The target was a CsbD family protein from Hyphomicrobiales, possibly a single domain of it, with this sequence: MDWNRVEGNWKQIKGKVKEQWGRLTDDDLDVIAGKRDQLEGKIQDRYGLEKDRVRTEIDEWYKRQGW

Its site combined helical surface with adjoining loops. The starting binder was a nanobody (VHH): QVQLVESGGGLVQAGGSLRLSCAVSGRTSIVRTVGWFRQAPGKEREFVAGILLDIGETYVADSAKGRFTISRDNAKNSVYLQMDSLKPEDTALYYCAASEAFLDLPQAKPSRFDYWGQGTQVTVSS

Here is the predicted structure of the unmutated complex.
């Protein structure tokens, strides 16, 4: 996994993130700004999921993107 | 990868009740959202209710609020739509649908769902 690619292309990628986690607001996406730790925190806040579960969800989502 | 089979439809008098079932099979571990849609003749497919699996949060559309309840049974990989106080305008073909995403249920649209059942007919007579 190369999260630097997500961070460097956040403008093009954030829409796909919102499709996967629909409760993330546009303001949330602005705060995240491609940072993995910020995405983790916002998903936890919006869905009440445990930290390890959120990390697994992000890893699985990244794999599905084919990057 | 994921198959959905609806059951429980039928003919019922106004004021009656039905319980629809959606059996989910295949790669069930990738499913995050399940929703019920309905389509009456000449109308577009309408969102009725949805649930975020594992989280357990639900949403019911305004047209069915207070009358319909969505629930799940994780052991049976099934989702249910309990329909009470049925009206003739509830007559439609009811579809179960699934998404791999954690959808925003109040904004759910058919295009956001990856897998669909074939539907079960509900007919409410006056």
């Amino acid at each position: 996994m190369d999260w630097n690619r997500v961070e460097g292309n956040w403008k093009q990628i954030k829409g796909k993130v919102k499709e996967q986690w629909g409760r993330l607001t546009d303001d949330d996406l602005d705060v995240i700004a491609g940072k993995r730790d910020q995405l983790e925190g916002k998903i936890q806040d919006r869905y009440g999921l445990e930290k390890d579960r959120v990390r697994t969800e992000i890893d699985e989502w990244y794999k599905r993107q084919g990057w | 990868q994921v198959q959905l089979v609806e059951s429980g439809g039928g003919l019922v008098q106004a004021g009656g009740s039905l319980r629809l079932s959606c059996a989910v099979s295949g790669r069930t571990s990738i499913v995050r959202t399940v929703g019920w849609f309905r389509q009456a003749p000449g109308k577009e497919r309408e969102f009725v209710a949805g649930i975020l699996l594992d989280i357990g949060e639900t949403y019911v559309a305004d047209s069915a609020k207070g009358r319909f309840t969505i629930s799940r049974d994780n052991a049976k990989n099934s989702v249910y739509l309990q329909m009470d106080s049925l009206k003739p305008e509830d007559t439609a073909l009811y579809y179960c649908a699934a998404s791999e995403a954690f959808l925003d249920l109040p904004q759910a649209k058919p295009s956001r769902f990856d897998y669909w059942g074939q539907g079960t007919q509900v007919t409410v007579s006056s």

On the target, Glu19, Gln20, Tyr47, Arg53, Glu57 and Arg64 lay in helices, and Trp21, Gly22, Arg23 and Leu49 in loops. Both chains were numbered sequentially, without an antibody scheme. All structures and outcomes were computed, with each verdict resting on a structure prediction model's interface score rather than an experiment.

Round 1 tried Arg32Lys in CDR1, where the arginine formed a salt bridge with target Glu57 but lay near the like-charged target Arg53. The mutation was predicted to strengthen binding and was kept. Lysine retained both the bridge and the positive neighbour, so the contacts did not explain the gain.

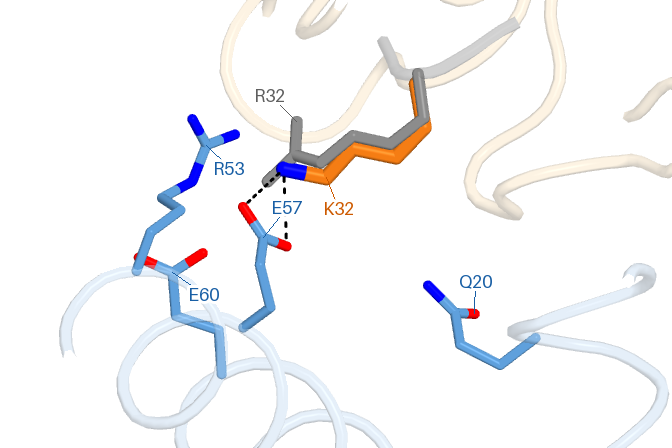
Arg32Lys, with the old side chain in gray, the new one in orange, and target Gln20, Arg53, Glu57 and Glu60 in blue. Here and below, any dashes link polar atoms that lie close in one sampled model; the text goes by what most predictions agree on, which may be fewer bonds.

In round 2, Phe102Arg replaced a CDR3 ring that rested against target Trp21, Tyr47, Leu49 and Glu57, at a residue with backbone hydrogen bonds to target Gln20, Gly22 and Tyr47. The variant was far inferior to the running best by the score. It could not be placed reliably on the target, probably because a charged group suited this largely hydrophobic pocket poorly.

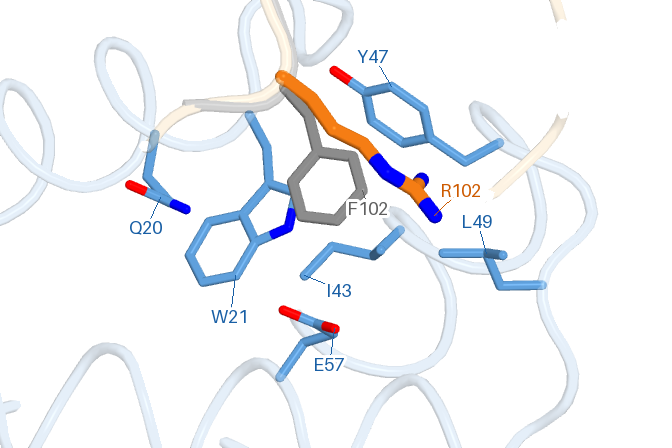
Phe102Arg laid onto the earlier design's pose, with target Gln20, Trp21, Ile43, Tyr47, Leu49 and Glu57.

Round 3 made Asp54Glu in CDR2. The aspartate lay against target Arg53 and paired with its charge, close to the acidic target Glu57. This variant outperformed the running best in silico and replaced it. Glutamate kept those interactions and also reached target Leu49, so its extra methylene may have suited the nonpolar edge of the site.

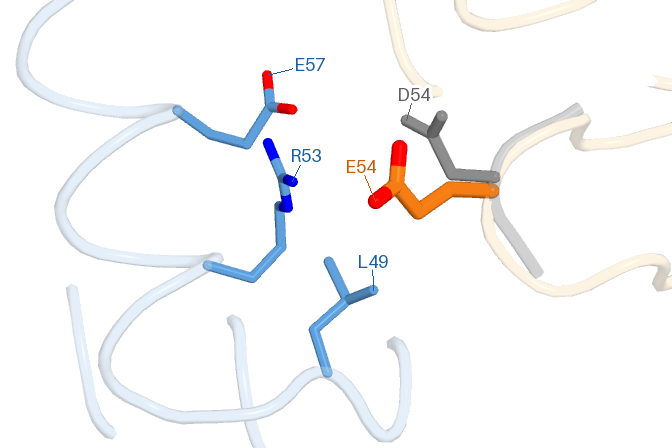
Asp54Glu beside target Leu49, Arg53 and Glu57.

Lys32Thr, in round 4, changed the lysine that bridged to target Glu57. Predicted binding was much worse, and lysine stayed. No dependable binding geometry emerged, plausibly because a short, neutral side chain could not supply the ion pair.

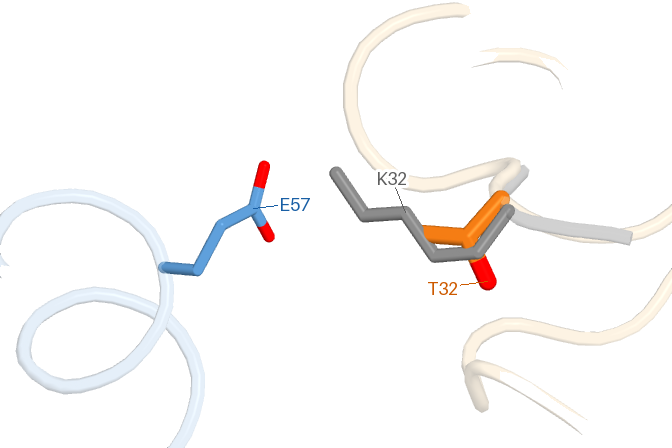
Lys32Thr and target Glu57.

Round 5 tested Ile55Phe at a CDR2 residue that leaned on target Leu49. It underperformed the running best by a wide margin in silico. The ring touched target Tyr47 and Leu49, while binder Phe102 lost contact with Leu49. The added bulk may have crowded this shared patch.

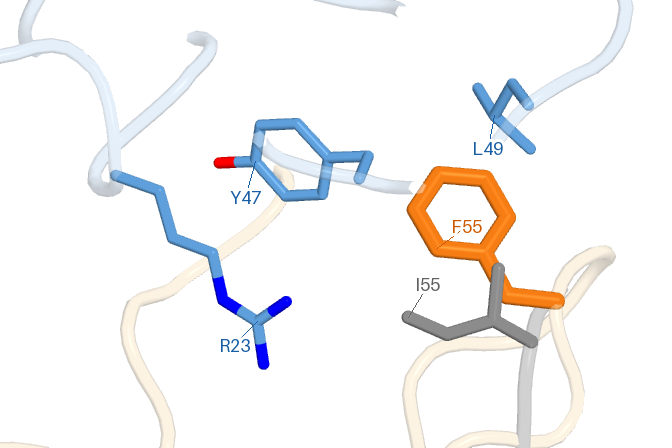
Ile55Phe with target Arg23, Tyr47 and Leu49.

Round 6 introduced Leu103Tyr in CDR3, where the leucine only grazed target Tyr47. The mutation was predicted to weaken binding greatly and was dropped. The nanobody's placement became uncertain. With so little direct contact, the leucine may have mattered more for the shape of its loop.

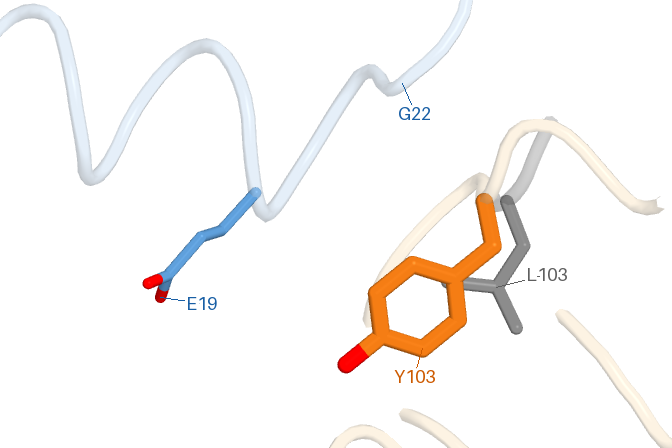
Leu103Tyr with target Glu19 and Gly22.

In round 7, Asp104Gln altered a CDR3 residue lying against target Gly22. The score was essentially unchanged, so aspartate remained. Glutamine added a hydrogen bond to the Gly22 backbone, and binder Ile55 reached target Tyr47. However, binder Leu52 left Tyr47, and binder Phe102 lost its hydrogen bond to Tyr47 and its contact with target Leu49. The gains and losses may have cancelled.

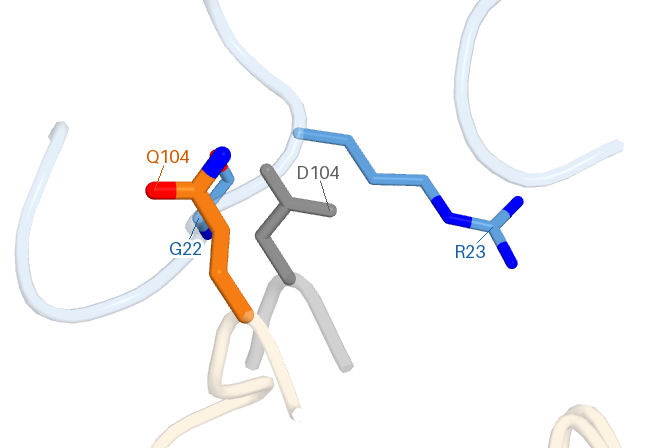
Asp104Gln beside target Gly22 and Arg23.

Leu52Asp followed in round 8, at a CDR2 leucine packed against target Tyr47. By the score, it was markedly inferior to the running best. Aspartate scarcely reached the tyrosine, suggesting that a useful hydrophobic contact had been traded for a charge that was costly to shield from water.

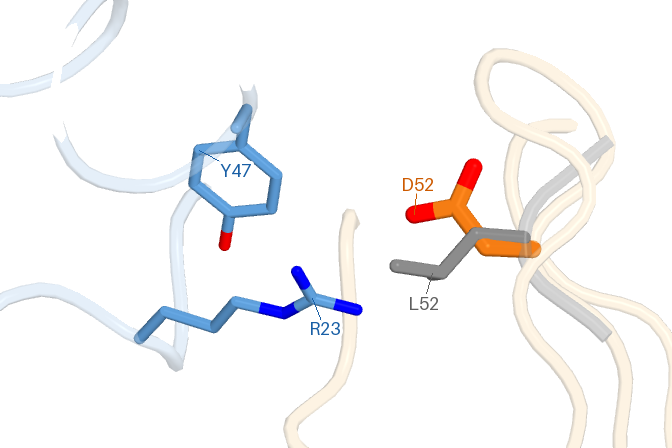
Leu52Asp with target Arg23 and Tyr47.

Round 9 made Arg112Ile in CDR3, where the arginine hydrogen-bonded to the backbone of target Glu19. The variant was predicted to bind far worse and was set aside. Its modelled complex was unreliable. An isoleucine side chain could not donate that bond, which may have anchored this edge of the interface.

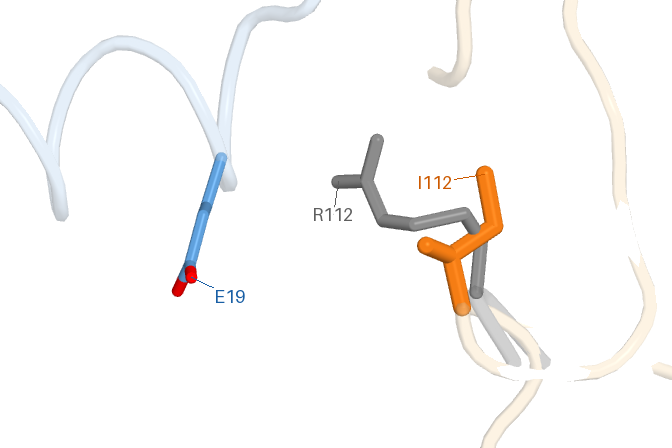
Arg112Ile laid onto the earlier design's pose, with target Glu19.

In round 10, Glu100Met replaced a CDR3 residue with a backbone hydrogen bond to target Gln20 and a salt bridge to target Arg64. It performed about level with the running best in silico and was not adopted. Methionine kept the hydrogen bond without the bridge, implying that the ion pair added little net benefit.

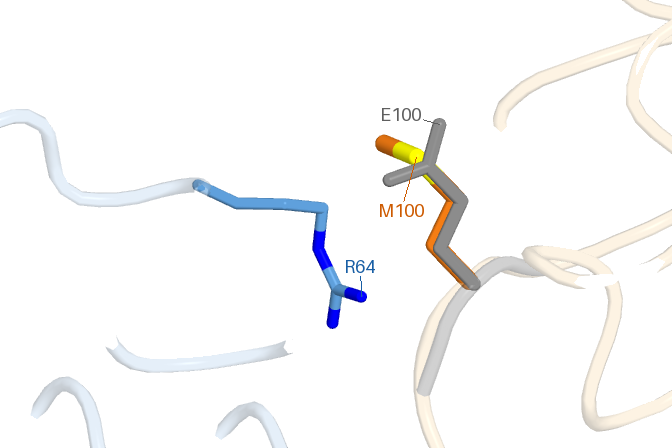
Glu100Met and target Arg64.

Round 11 tried Phe102Leu, at the ring nestled among target Trp21, Tyr47, Leu49 and Glu57. Predicted binding weakened, and phenylalanine was retained. Leucine preserved the backbone hydrogen bonds and the packing with Trp21 and Tyr47, but no longer reached Leu49 or Glu57. It seemed to match the pocket's chemistry without filling it.

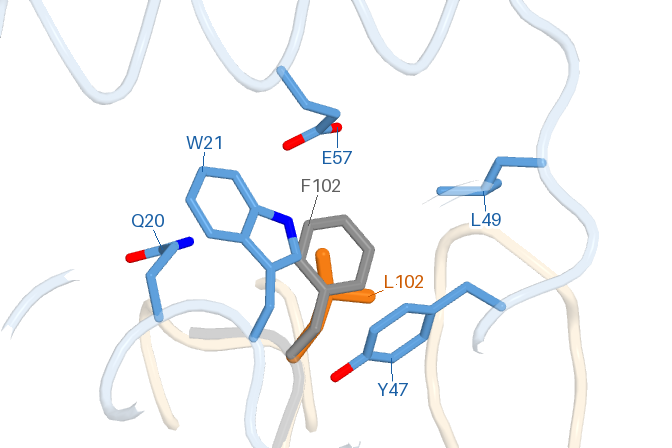
Phe102Leu among target Gln20, Trp21, Tyr47, Leu49 and Glu57.

Ile55Val, in round 12, shortened the side chain that met target Leu49. The variant roughly tied with the running best by the score, and isoleucine stayed. Valine touched target Tyr47 and Leu49, while binder Phe102 lost Leu49. The same changes had accompanied Ile55Phe, so ring size or shape was a likelier cause of that earlier drop than the lost contact.

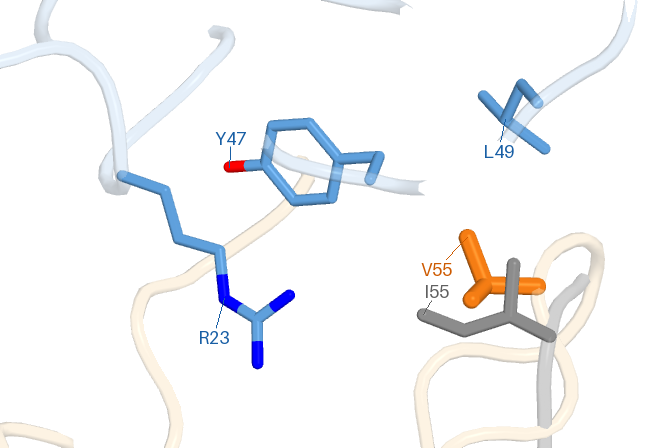
Ile55Val with target Arg23, Tyr47 and Leu49.

Round 13 tested Asp104Tyr, at the aspartate resting on target Gly22. It underperformed severely in silico and was discarded. Tyrosine still met Gly22, but binder Glu54 and Phe102 both came away from target Leu49. Since glutamine had been tolerated, the bulky ring was a more probable cause than the missing charge.

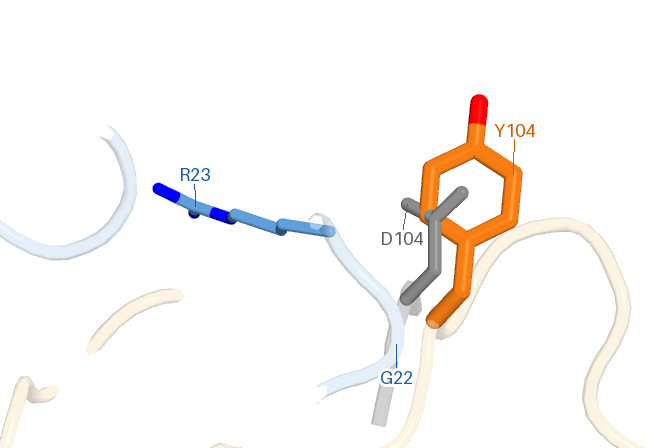
Asp104Tyr beside target Gly22 and Arg23.

In round 14, Lys32Arg exchanged the lysine paired with target Glu57 for the original residue, now alongside binder Glu54. The result was inferior by the score, leaving lysine in place. Arginine lay against target Glu57 and bridged to it and Glu60, but approached target Arg53 and Arg64. Binder Ile55 gained target Tyr47, and binder Glu54 lost target Leu49. Repulsion may have outweighed the added pairing.

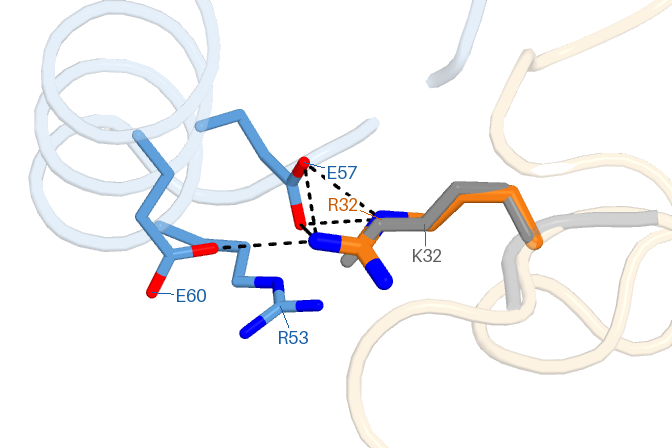
Lys32Arg with target Arg53, Glu57 and Glu60.

Round 15 made Leu103Phe, at the leucine that brushed target Tyr47. This variant was predicted to bind much worse than the running best. As with tyrosine, no trustworthy arrangement was found, which pointed to the aromatic ring rather than the hydroxyl as the difficulty.

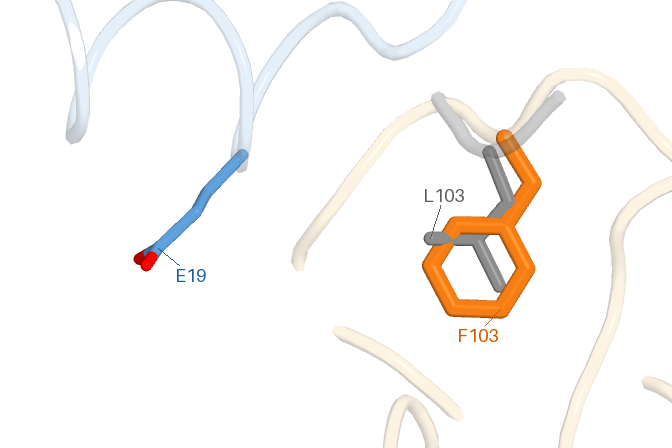
Leu103Phe and target Glu19.

Ala101Asn, in round 16, enlarged a CDR3 residue that sat against target Gln20. It was far inferior by the score and was not kept. Asparagine touched target Glu19 as well as Gln20, binder Ile55 gained target Tyr47, and binder Glu54 lost target Leu49. These shifts offered no clear explanation, although a polar amide may have fitted poorly in the space of a methyl group.

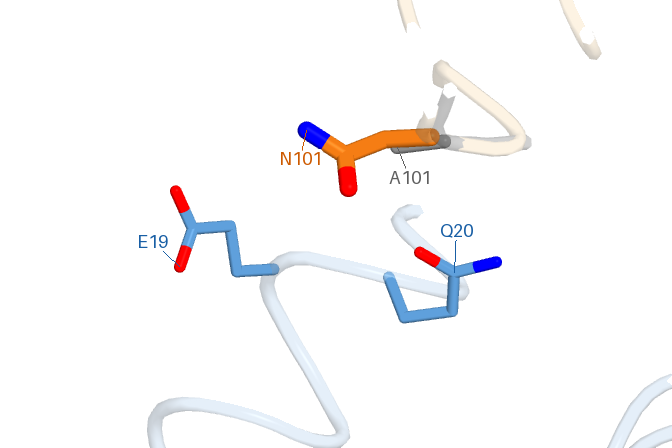
Ala101Asn beside target Glu19 and Gln20.

Round 17 tried Glu54Ala. The glutamate had touched target Leu49 and Arg53, forming a salt bridge with the latter while lying near target Glu57. The mutation was predicted to strengthen binding and was carried forward. Alanine made only glancing contact with Leu49 and Arg53, and binder Glu100 gained a backbone hydrogen bond to target Arg64. Removing an acid from beside target Glu57 may have been worth more than the bridge.

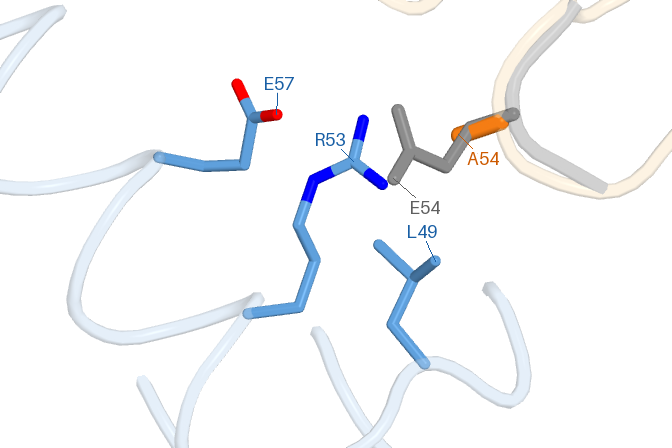
Glu54Ala with target Leu49, Arg53 and Glu57.

The overall best design differed from the start by Arg32Lys and Asp54Ala. It had a confidently modelled interface and was predicted to bind far better than the starting nanobody: QVQLVESGGGLVQAGGSLRLSCAVSGRTSIVKTVGWFRQAPGKEREFVAGILLAIGETYVADSAKGRFTISRDNAKNSVYLQMDSLKPEDTALYYCAASEAFLDLPQAKPSRFDYWGQGTQVTVSS

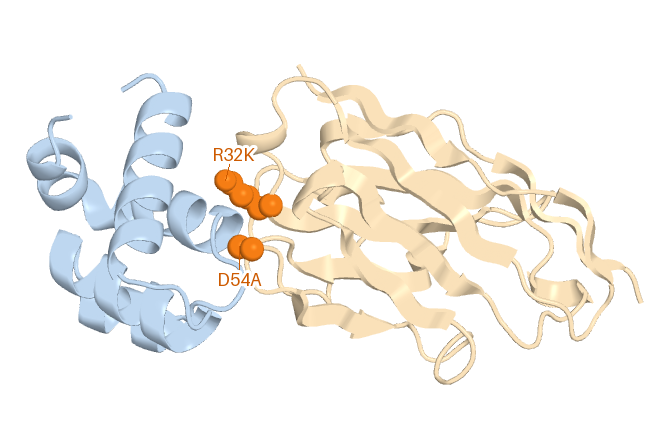
The whole final complex, with the target in pale blue, the binder in pale orange, and binder Lys32 and Ala54 as orange spheres.

Taken together, the predictions favored an interface centred on binder Phe102, with its ring filling the pocket at target Trp21, Tyr47 and Leu49 and its backbone bonded to target Gln20 and Gly22. Around it, they favored a small Ala101, an aliphatic Leu103, and Arg112 reaching the backbone of target Glu19. CDR2 covered the same hydrophobic patch best with Leu52 and either isoleucine or valine at 55. The salt bridge from binder Glu57 to target Arg23 was present at the start and finish, but its value went untested.

Near the mixed charges of target Arg53 and Glu57, the predictions preferred lysine at binder position 32 and alanine over either acid at 54. Methionine at 100 and glutamine at 104 were tolerated, and extra salt bridges were no guarantee of better predicted binding. The predictions argued against aromatic rings at binder positions 55, 103 and 104, charged replacements for Leu52 or Phe102, a smaller side chain at 102, asparagine at 101, and short, neutral replacements for Lys32 or Arg112.